# Reading an antibody interface with a YciI family protein

The target was a YciI family protein from Burkholderiaceae, possibly a single domain of it, and the binder was an antibody Fv. All structures were modelled, and every effect on binding came from a calculation rather than an experiment.

Target sequence: MHHVVHCLDHPNVGDRRQASQNDHRAHLQGAPGKLLVAGPLVQGEDQAVIGSFFLYEDATAEQVESFLRNDPLNKAGVWKSVEVRELVKRIDNR

Starting design: VH: EVQLVESGGGLVQPGGSLRLSCAASGFTSSSAYMDWVRQAPGKGLEWVADVNIYDGKKIYNQRFKGRFTLSVDRSKNTLYLQMNSLRAEDTAVYYCARGTVTANGFAYWGQGTLVTVSS VL: DIQMTQSPSSLSASVGDRVTITCKASQDIGSYLAWYQQKPGKAPKLLIYSASKLQTGVPSRFSGSGSGTDFTLTISSLQPEDFATYYCQQYFGTPYTFGQGTKVEIK

Computed backbone of the complex, before any changes:
Amino acid sequence: MHHVVHCLDHPNVGDRRQASQNDHRAHLQGAPGKLLVAGPLVQGEDQAVIGSFFLYEDATAEQVESFLRNDPLNKAGVWKSVEVRELVKRIDNR
Amino acid sequence: EVQLVESGGGLVQPGGSLRLSCAASGFTSSSAYMDWVRQAPGKGLEWVADVNIYDGKKIYNQRFKGRFTLSVDRSKNTLYLQMNSLRAEDTAVYYCARGTVTANGFAYWGQGTLVTVSS
Amino acid sequence: DIQMTQSPSSLSASVGDRVTITCKASQDIGSYLAWYQQKPGKAPKLLIYSASKLQTGVPSRFSGSGSGTDFTLTISSLQPEDFATYYCQQYFGTPYTFGQGTKVEIK
């Protein structure tokens, strides 16, 4: 089973995001199941960071939600919204 | 210096109301969440509620739904707990608690404020 | 709600003893568990987070282990300042819940 995670940042949180970036990376090493994809979401010509994206395999929605709640980025108040959706993976060309 | 200071406790009659305050200072890399935890005399700890101080998102222990309300004054770094329709079983020391972004527990506690609900 | 059950409710021990306190969760909480020490009239003090990680400033005689539903706090050599009540707490999901406490007393 797979879960897609889509997070959008609050406005003007760049300093908070930068301050928590190393702790966030360390946190991800303990991800439930397998974290297949992780990265910032960007927008515009300057590639400004506007959020975060994750794709989990072999973890329950509850495990993923608890892991997100305890993410240093979330705890620092970076994310305005956090959405978790189940994905049925039909194609994977990675 | 990191501090959490509760105030507003006291003696109140059943059915009464009371507003507790928790002033936070000295935090630079702490969790966006601030929590209330209570402890009745001679009893264990009970989580009451938390709030994200940046966006005001709140989660309550269902036991207190409709009677207890959180609010935040970001300009003062102060969390409030409005308690209404108080009963004798609400008698407790009320602690303000806060974590860090990495220590996934309550690393910081105030000294508590006593609420006594009695005739 | 996730129930947390501690054992024993109390124990008597001497300085230098090895003390073990257990905590059982009513469902799998991964490693989202903290241990606190509380002395009379004082706020709780965080000892262990993430089941096994030692909080800054806590002596190395304290250790935590376990994952899933079964967790243990160990004090390898009890000191006079360790006579207190100990609580476990899950933070896997809201409402966050605590064990009922374990009082460690001087023998």

Residues are numbered sequentially along each chain, with HC marking the heavy chain and LC the light.

The starting design sat on a mostly helical surface. HC Ala32, Thr100 and Asn104 hydrogen-bonded to target Lys75, while HC Val101 lay against target Pro72, Lys75 and Ala76. HC Tyr54, Asp55 and Thr102 reached outward to target Arg16, His10 and Asp23, respectively. LC Tyr32, Tyr91 and Phe92 together covered target Glu62, Gln63, Ser66 and Asn70.

Each mutant was built from, and compared with, the best design so far, called the incumbent.

## 1. LC Gly93Tyr

LC Gly93, in CDR-L3, only grazed target Arg69. Tyrosine here was predicted to diminish binding sharply, and the mutant could not be placed reliably on the target. The ring may have lacked room, or the loop may have needed glycine's flexibility.

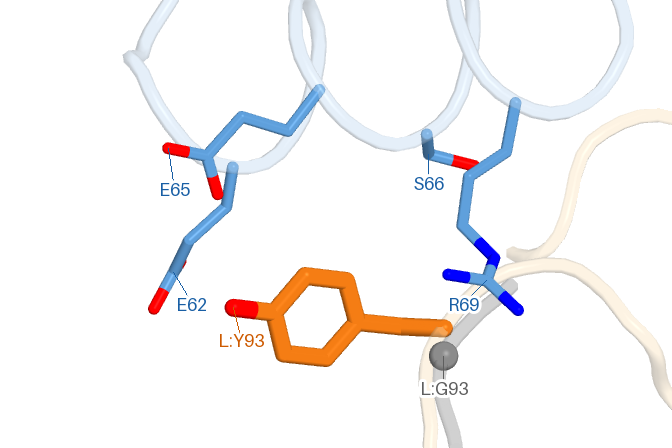
LC Gly93Tyr is shown near target Glu62, Glu65, Ser66 and Arg69, with the old residue gray, the new one orange and the target's residues blue. Only one of the repeated predictions is pictured each time, with dashes for its possible hydrogen bonds; only those that persist from model to model count as bonds in the text.

## 2. HC Tyr54Trp + Val101His

HC Tyr54 in CDR-H2 rested on target Arg16, Ala76 and Gly77, and HC Val101 in CDR-H3 on Pro72, Lys75 and Ala76. The double mutant was a much poorer predicted binder, with no dependable pose. Both replacements were larger and may have crowded target Ala76, though their effects could not be separated.

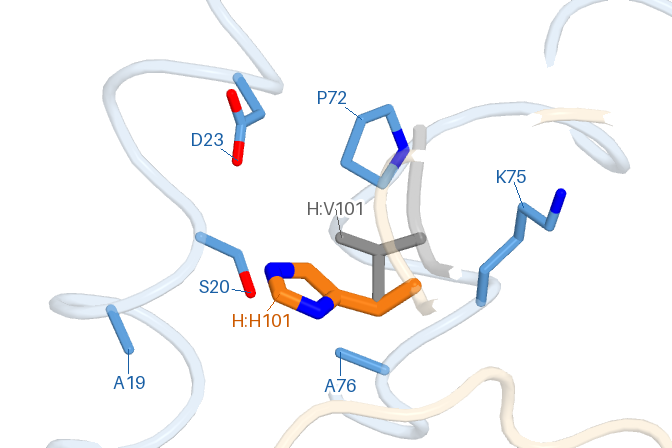
HC Val101His is shown with target Ala19, Ser20, Asp23, Pro72, Lys75 and Ala76.

## 3. HC Asn52His

HC Asn52, in CDR-H2, had no lasting contact with the target. Histidine was predicted to boost binding greatly, and this mutant became the incumbent.

HC His52 hydrogen-bonded to both the backbone and the side chain of target Asn74. Nearby, HC Tyr33 gained a hydrogen bond to Asn74 and packing on Arg69, and HC Ala32 settled against Lys75. The imidazole probably reached partners that asparagine could not, helping to seat its neighbours.

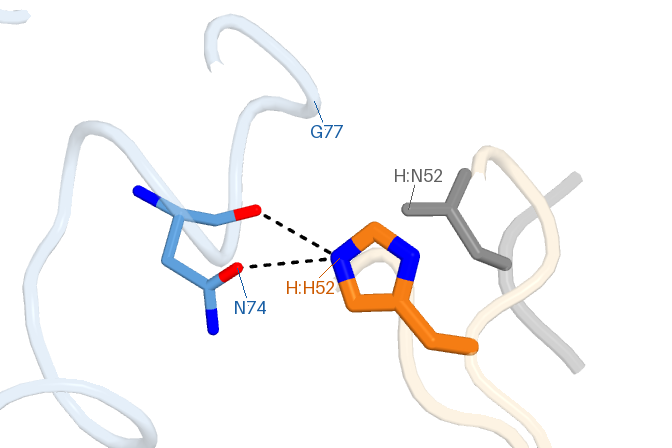
HC Asn52His is shown with target Asn74 and Gly77.

## 4. HC Tyr33Phe + LC Tyr32Ile

HC Tyr33, in CDR-H1, lay against target Arg69 and Lys75 and hydrogen-bonded to Asn74. LC Tyr32, in CDR-L1, covered target Ser66 and Asn70. This pair came out far behind in the prediction.

HC Phe33 kept the packing but, lacking a hydroxyl, lost the hydrogen bond. LC Ile32 merely brushed Asn70. Either loss could have mattered.

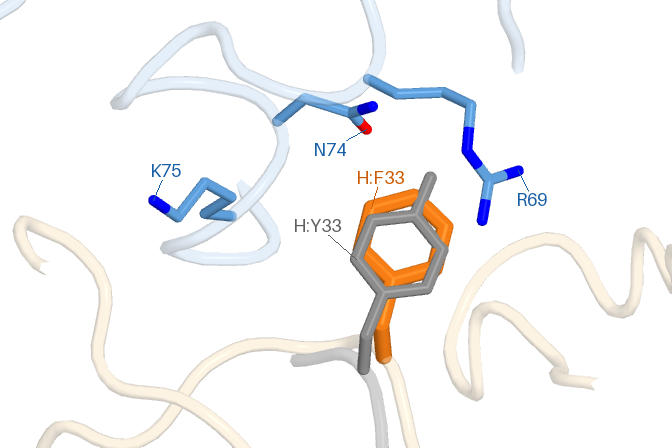
HC Tyr33Phe is shown with target Arg69, Asn74 and Lys75.

## 5. HC Tyr33Asn + LC Phe92Ser

Alongside HC Tyr33, this mutant changed LC Phe92, which spread over target Glu62, Gln63 and Ser66 and made a backbone hydrogen bond to Ser66. The combination was predicted to be strongly deleterious, and its placement was uncertain. Exchanging two rings for small polar groups probably removed too much contact surface.

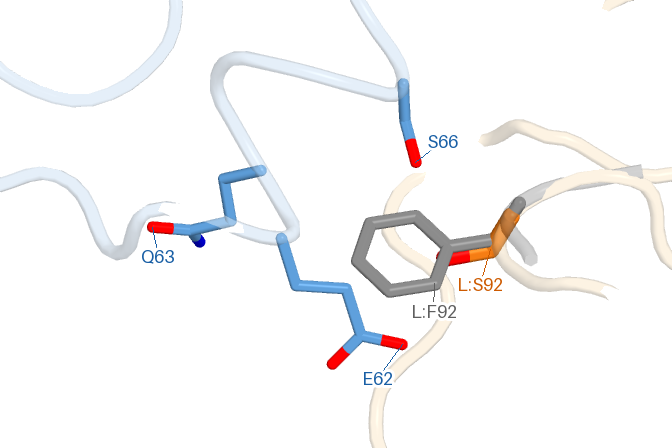
LC Phe92Ser, laid onto the incumbent's pose, is shown with target Glu62, Gln63 and Ser66.

## 6. HC Tyr33Lys

Here only HC Tyr33, the partner of target Arg69, Asn74 and Lys75, was replaced. Lysine was predicted to weaken binding severely, and no convincing pose emerged. The flat ring was gone, and a positive charge beside Arg69 and Lys75 may have added repulsion.

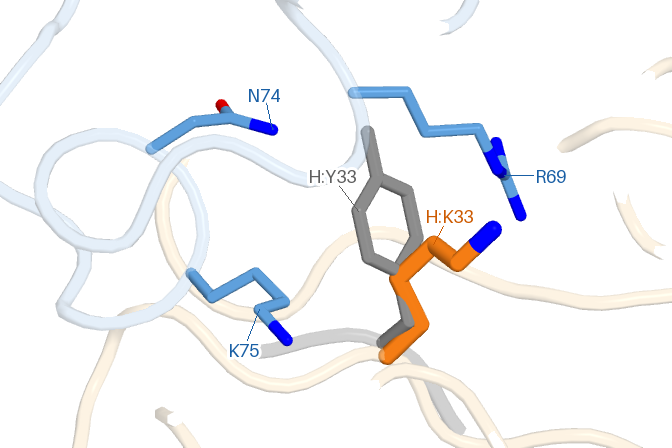
HC Tyr33Lys, overlaid on the incumbent's pose, is shown with target Arg69, Asn74 and Lys75.

## 7. HC Tyr33Trp + LC Gln27Asp

HC Tyr33 held the same three target residues, whereas LC Gln27 by now scarcely reached target Glu62. The prediction put this mutant well behind, without a trustworthy pose. Tryptophan may have fitted tyrosine's space badly, or aspartate may have repelled Glu62.

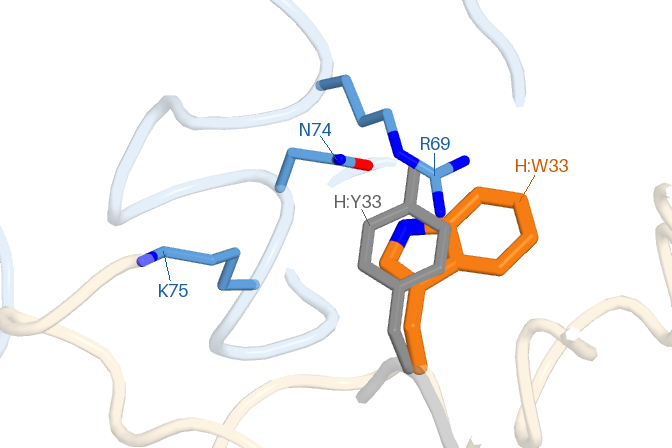
HC Tyr33Trp, placed on the incumbent's pose, is shown with target Arg69, Asn74 and Lys75.

## 8. HC Ser29Asp + His52Asn

HC Ser29 made no persistent contact, while HC His52 hydrogen-bonded to target Asn74. A far poorer predicted binder resulted.

HC Asp29 also stayed clear of the target, and HC Asn52 hardly met Asn74. HC Ala103 gained a backbone hydrogen bond to Lys75, but packing was lost between HC Asn104 and Asn70 and between LC Tyr32 and Ser66. Given mutant 3, removing the histidine was the likelier cause.

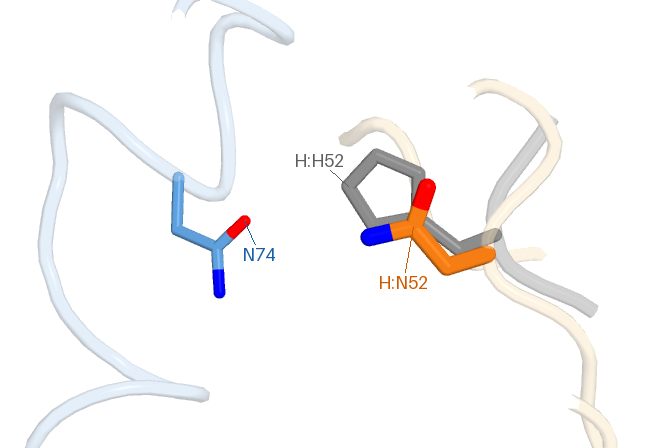
HC His52Asn is shown with target Asn74.

## 9. HC Ser30Ala + Asn104Asp

HC Ser30 lightly touched target Lys75. HC Asn104, in CDR-H3, hydrogen-bonded to that lysine and leaned on Asn70. Together the mutations were predicted to strengthen binding, and both were carried forward.

HC Asp104 formed a salt bridge with Lys75, and HC Ala103 added a backbone hydrogen bond to it. HC Ala30 remained marginal. Pairing the lysine with a carboxylate of asparagine's size plausibly explained the gain, although neither mutation was tried alone.

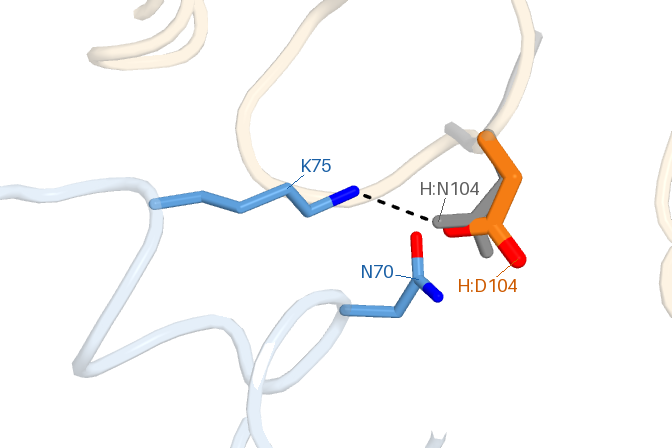
HC Asn104Asp is shown with target Asn70 and Lys75.

## 10. HC Tyr33Asn

In the new incumbent, HC Tyr33 still spanned target Arg69, Asn74 and Lys75. Asparagine on its own was predicted to diminish binding markedly.

HC Asn33 packed on Arg69 and hydrogen-bonded to its backbone, and the pose shifted. HC Asp50, Lys57 and Ile59 also gained contacts with Arg69, while HC Tyr54, Val101 and Thr102 lost Arg16, Pro72 and Asp23, respectively. The shorter side chain apparently could not span the site, and new contacts around one residue did not compensate.

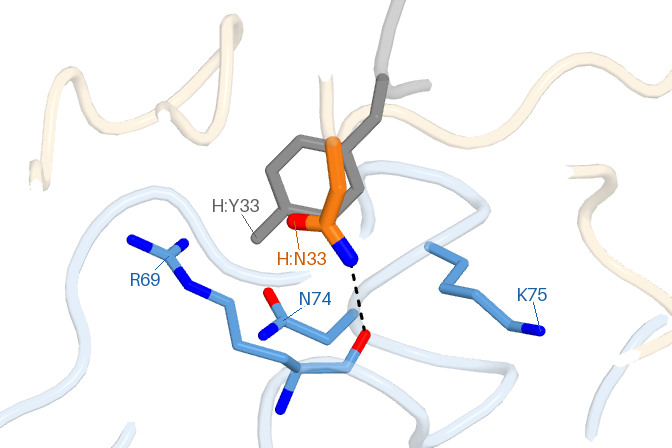
HC Tyr33Asn is shown with target Arg69, Asn74 and Lys75.

## 11. HC Tyr54Leu + Thr100Pro

HC Tyr54 lay on target Arg16, Ala76 and Gly77, and HC Thr100 made a backbone hydrogen bond to Lys75. These substitutions were predicted to be highly deleterious and left the pose unresolved. Proline restricts the backbone and may have distorted CDR-H3, while leucine may have been a poor substitute for the ring.

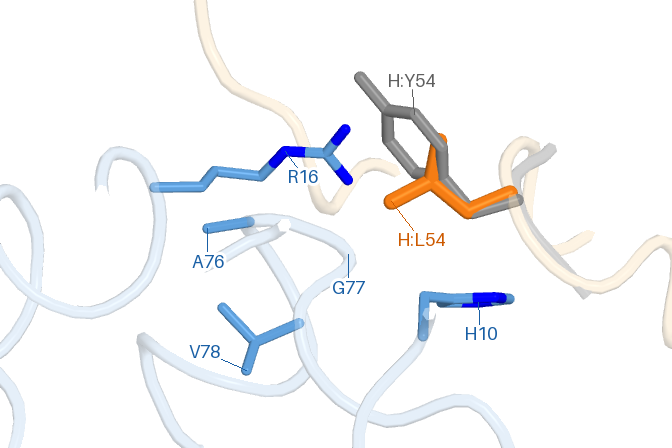
HC Tyr54Leu, laid onto the incumbent's pose, is shown with target His10, Arg16, Ala76, Gly77 and Val78.

## 12. LC Phe92Tyr

LC Phe92, in CDR-L3, packed against target Glu62, Gln63 and Ser66. Adding a hydroxyl was predicted to weaken binding substantially.

LC Tyr92 kept Glu62, Gln63 and the backbone hydrogen bond to Ser66, but no longer packed on Ser66. The hydroxyl may have displaced the ring, though so small a contact change did not fully explain the drop.

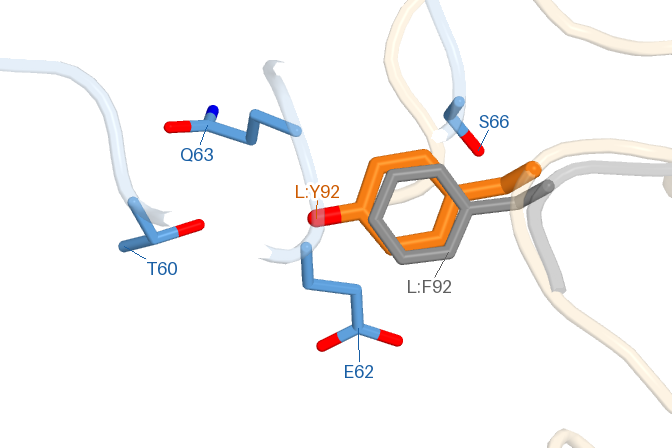
LC Phe92Tyr is shown with target Thr60, Glu62, Gln63 and Ser66.

## 13. HC Val101Phe

HC Val101 nestled against target Pro72 and Ala76, with a backbone hydrogen bond to Lys75. With phenylalanine, the design fell far behind in the prediction.

HC Phe101 kept that bond and packed on Lys75 and Ala76, but lost Pro72. HC Ala103 also lost its bond to Lys75. The ring was probably too large for a spot that suited valine.

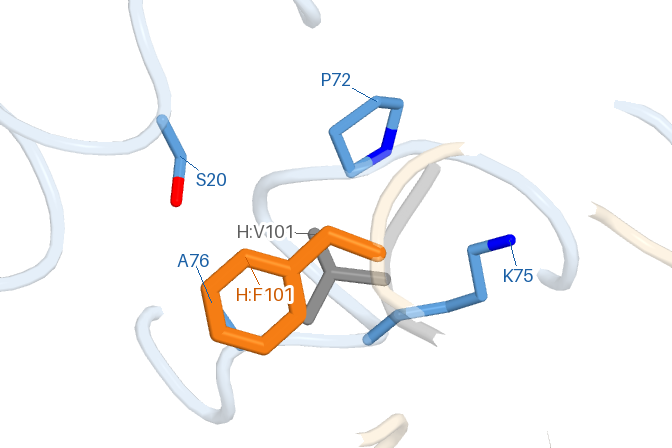
HC Val101Phe is shown with target Ser20, Pro72, Lys75 and Ala76.

## 14. HC Ser31Arg + Asp50Glu

HC Ser31 rested against target Lys75, and HC Asp50 formed a salt bridge with Arg69. The mutant was a much poorer predicted binder and had no reliable placement. Arginine may have repelled Lys75, or the longer glutamate may have misaligned the salt bridge.

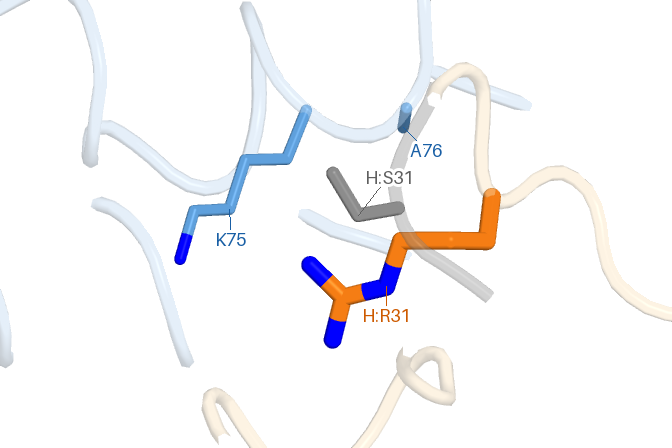
HC Ser31Arg is shown with target Lys75 and Ala76.

## 15. HC Tyr33Ser + LC Tyr32Gln

HC Tyr33 contacted target Arg69, Asn74 and Lys75, while LC Tyr32 lay on Ser66. Replacing both was predicted to diminish binding steeply, and the model gave no firm pose. Serine and glutamine can hydrogen-bond, but presumably could not stand in for the broad aromatic faces.

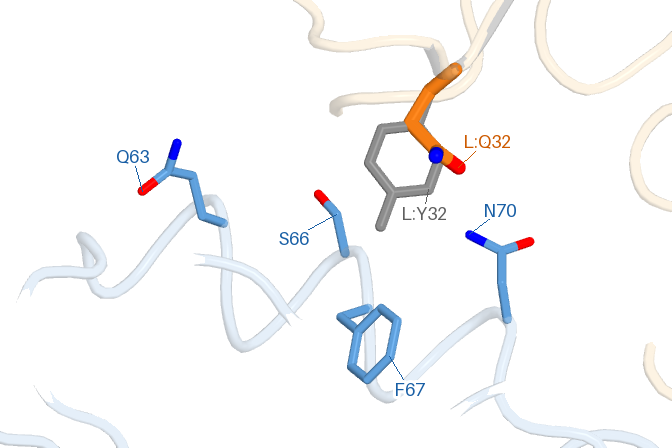
LC Tyr32Gln, overlaid on the incumbent's pose, is shown with target Gln63, Ser66, Phe67 and Asn70.

## 16. HC Thr102Ser + LC Gly30Phe

HC Thr102 touched target Asp23, while LC Gly30, in CDR-L1, had no consistent contact. The pair was predicted to be beneficial and became the incumbent.

HC Ser102 preserved the Asp23 contact, and LC Phe30 packed on Gln63. The added surface was a plausible source of the gain, but the two mutations were not tested separately.

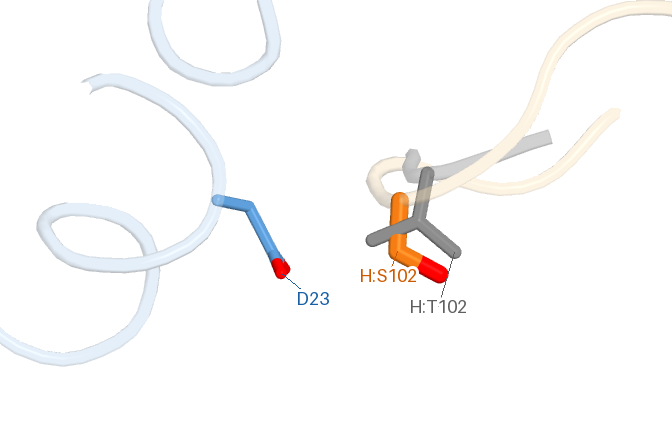
HC Thr102Ser is shown with target Asp23.

## The final design and what the target favors

The best design carried HC Ser30Ala + Asn52His + Thr102Ser + Asn104Asp and LC Gly30Phe. It was a far better predicted binder than the start, with a confidently modelled interface.

Final design: VH: EVQLVESGGGLVQPGGSLRLSCAASGFTSASAYMDWVRQAPGKGLEWVADVHIYDGKKIYNQRFKGRFTLSVDRSKNTLYLQMNSLRAEDTAVYYCARGTVSADGFAYWGQGTLVTVSS VL: DIQMTQSPSSLSASVGDRVTITCKASQDIFSYLAWYQQKPGKAPKLLIYSASKLQTGVPSRFSGSGSGTDFTLTISSLQPEDFATYYCQQYFGTPYTFGQGTKVEIK

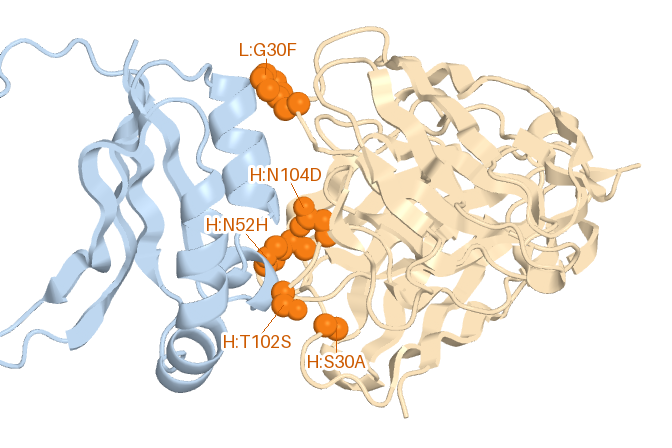
The final complex is shown with the target pale blue, the binder pale orange and the side chains that differ from the start as orange spheres.

The predictions favored a binder centred on target Arg69, Asn74 and Lys75. Asn74 was best served by hydrogen bonds from HC His52 and Tyr33, and every mutant replacing that tyrosine fared much worse. The two basic residues paired with short acidic side chains, HC Asp50 for Arg69 and HC Asp104 for Lys75. Backbone bonds from HC Ala32, Thr100, Val101 and Ala103 further held Lys75.

Around this centre, the predictions favored compact valine at HC 101 against target Pro72 and Ala76. Aromatic rings covered the flanks: HC Tyr54 on target Arg16 and Gly77, and LC Phe30, Tyr32, Tyr91 and Phe92 along the helix from Glu62 to Asn70.

They argued against extra bulk at HC 101 or LC 93, a hydroxyl on LC Phe92, and smaller replacements for the contacting rings. With less certainty about the cause, they also disfavored positive charge near target Arg69 and Lys75 and proline at HC 100.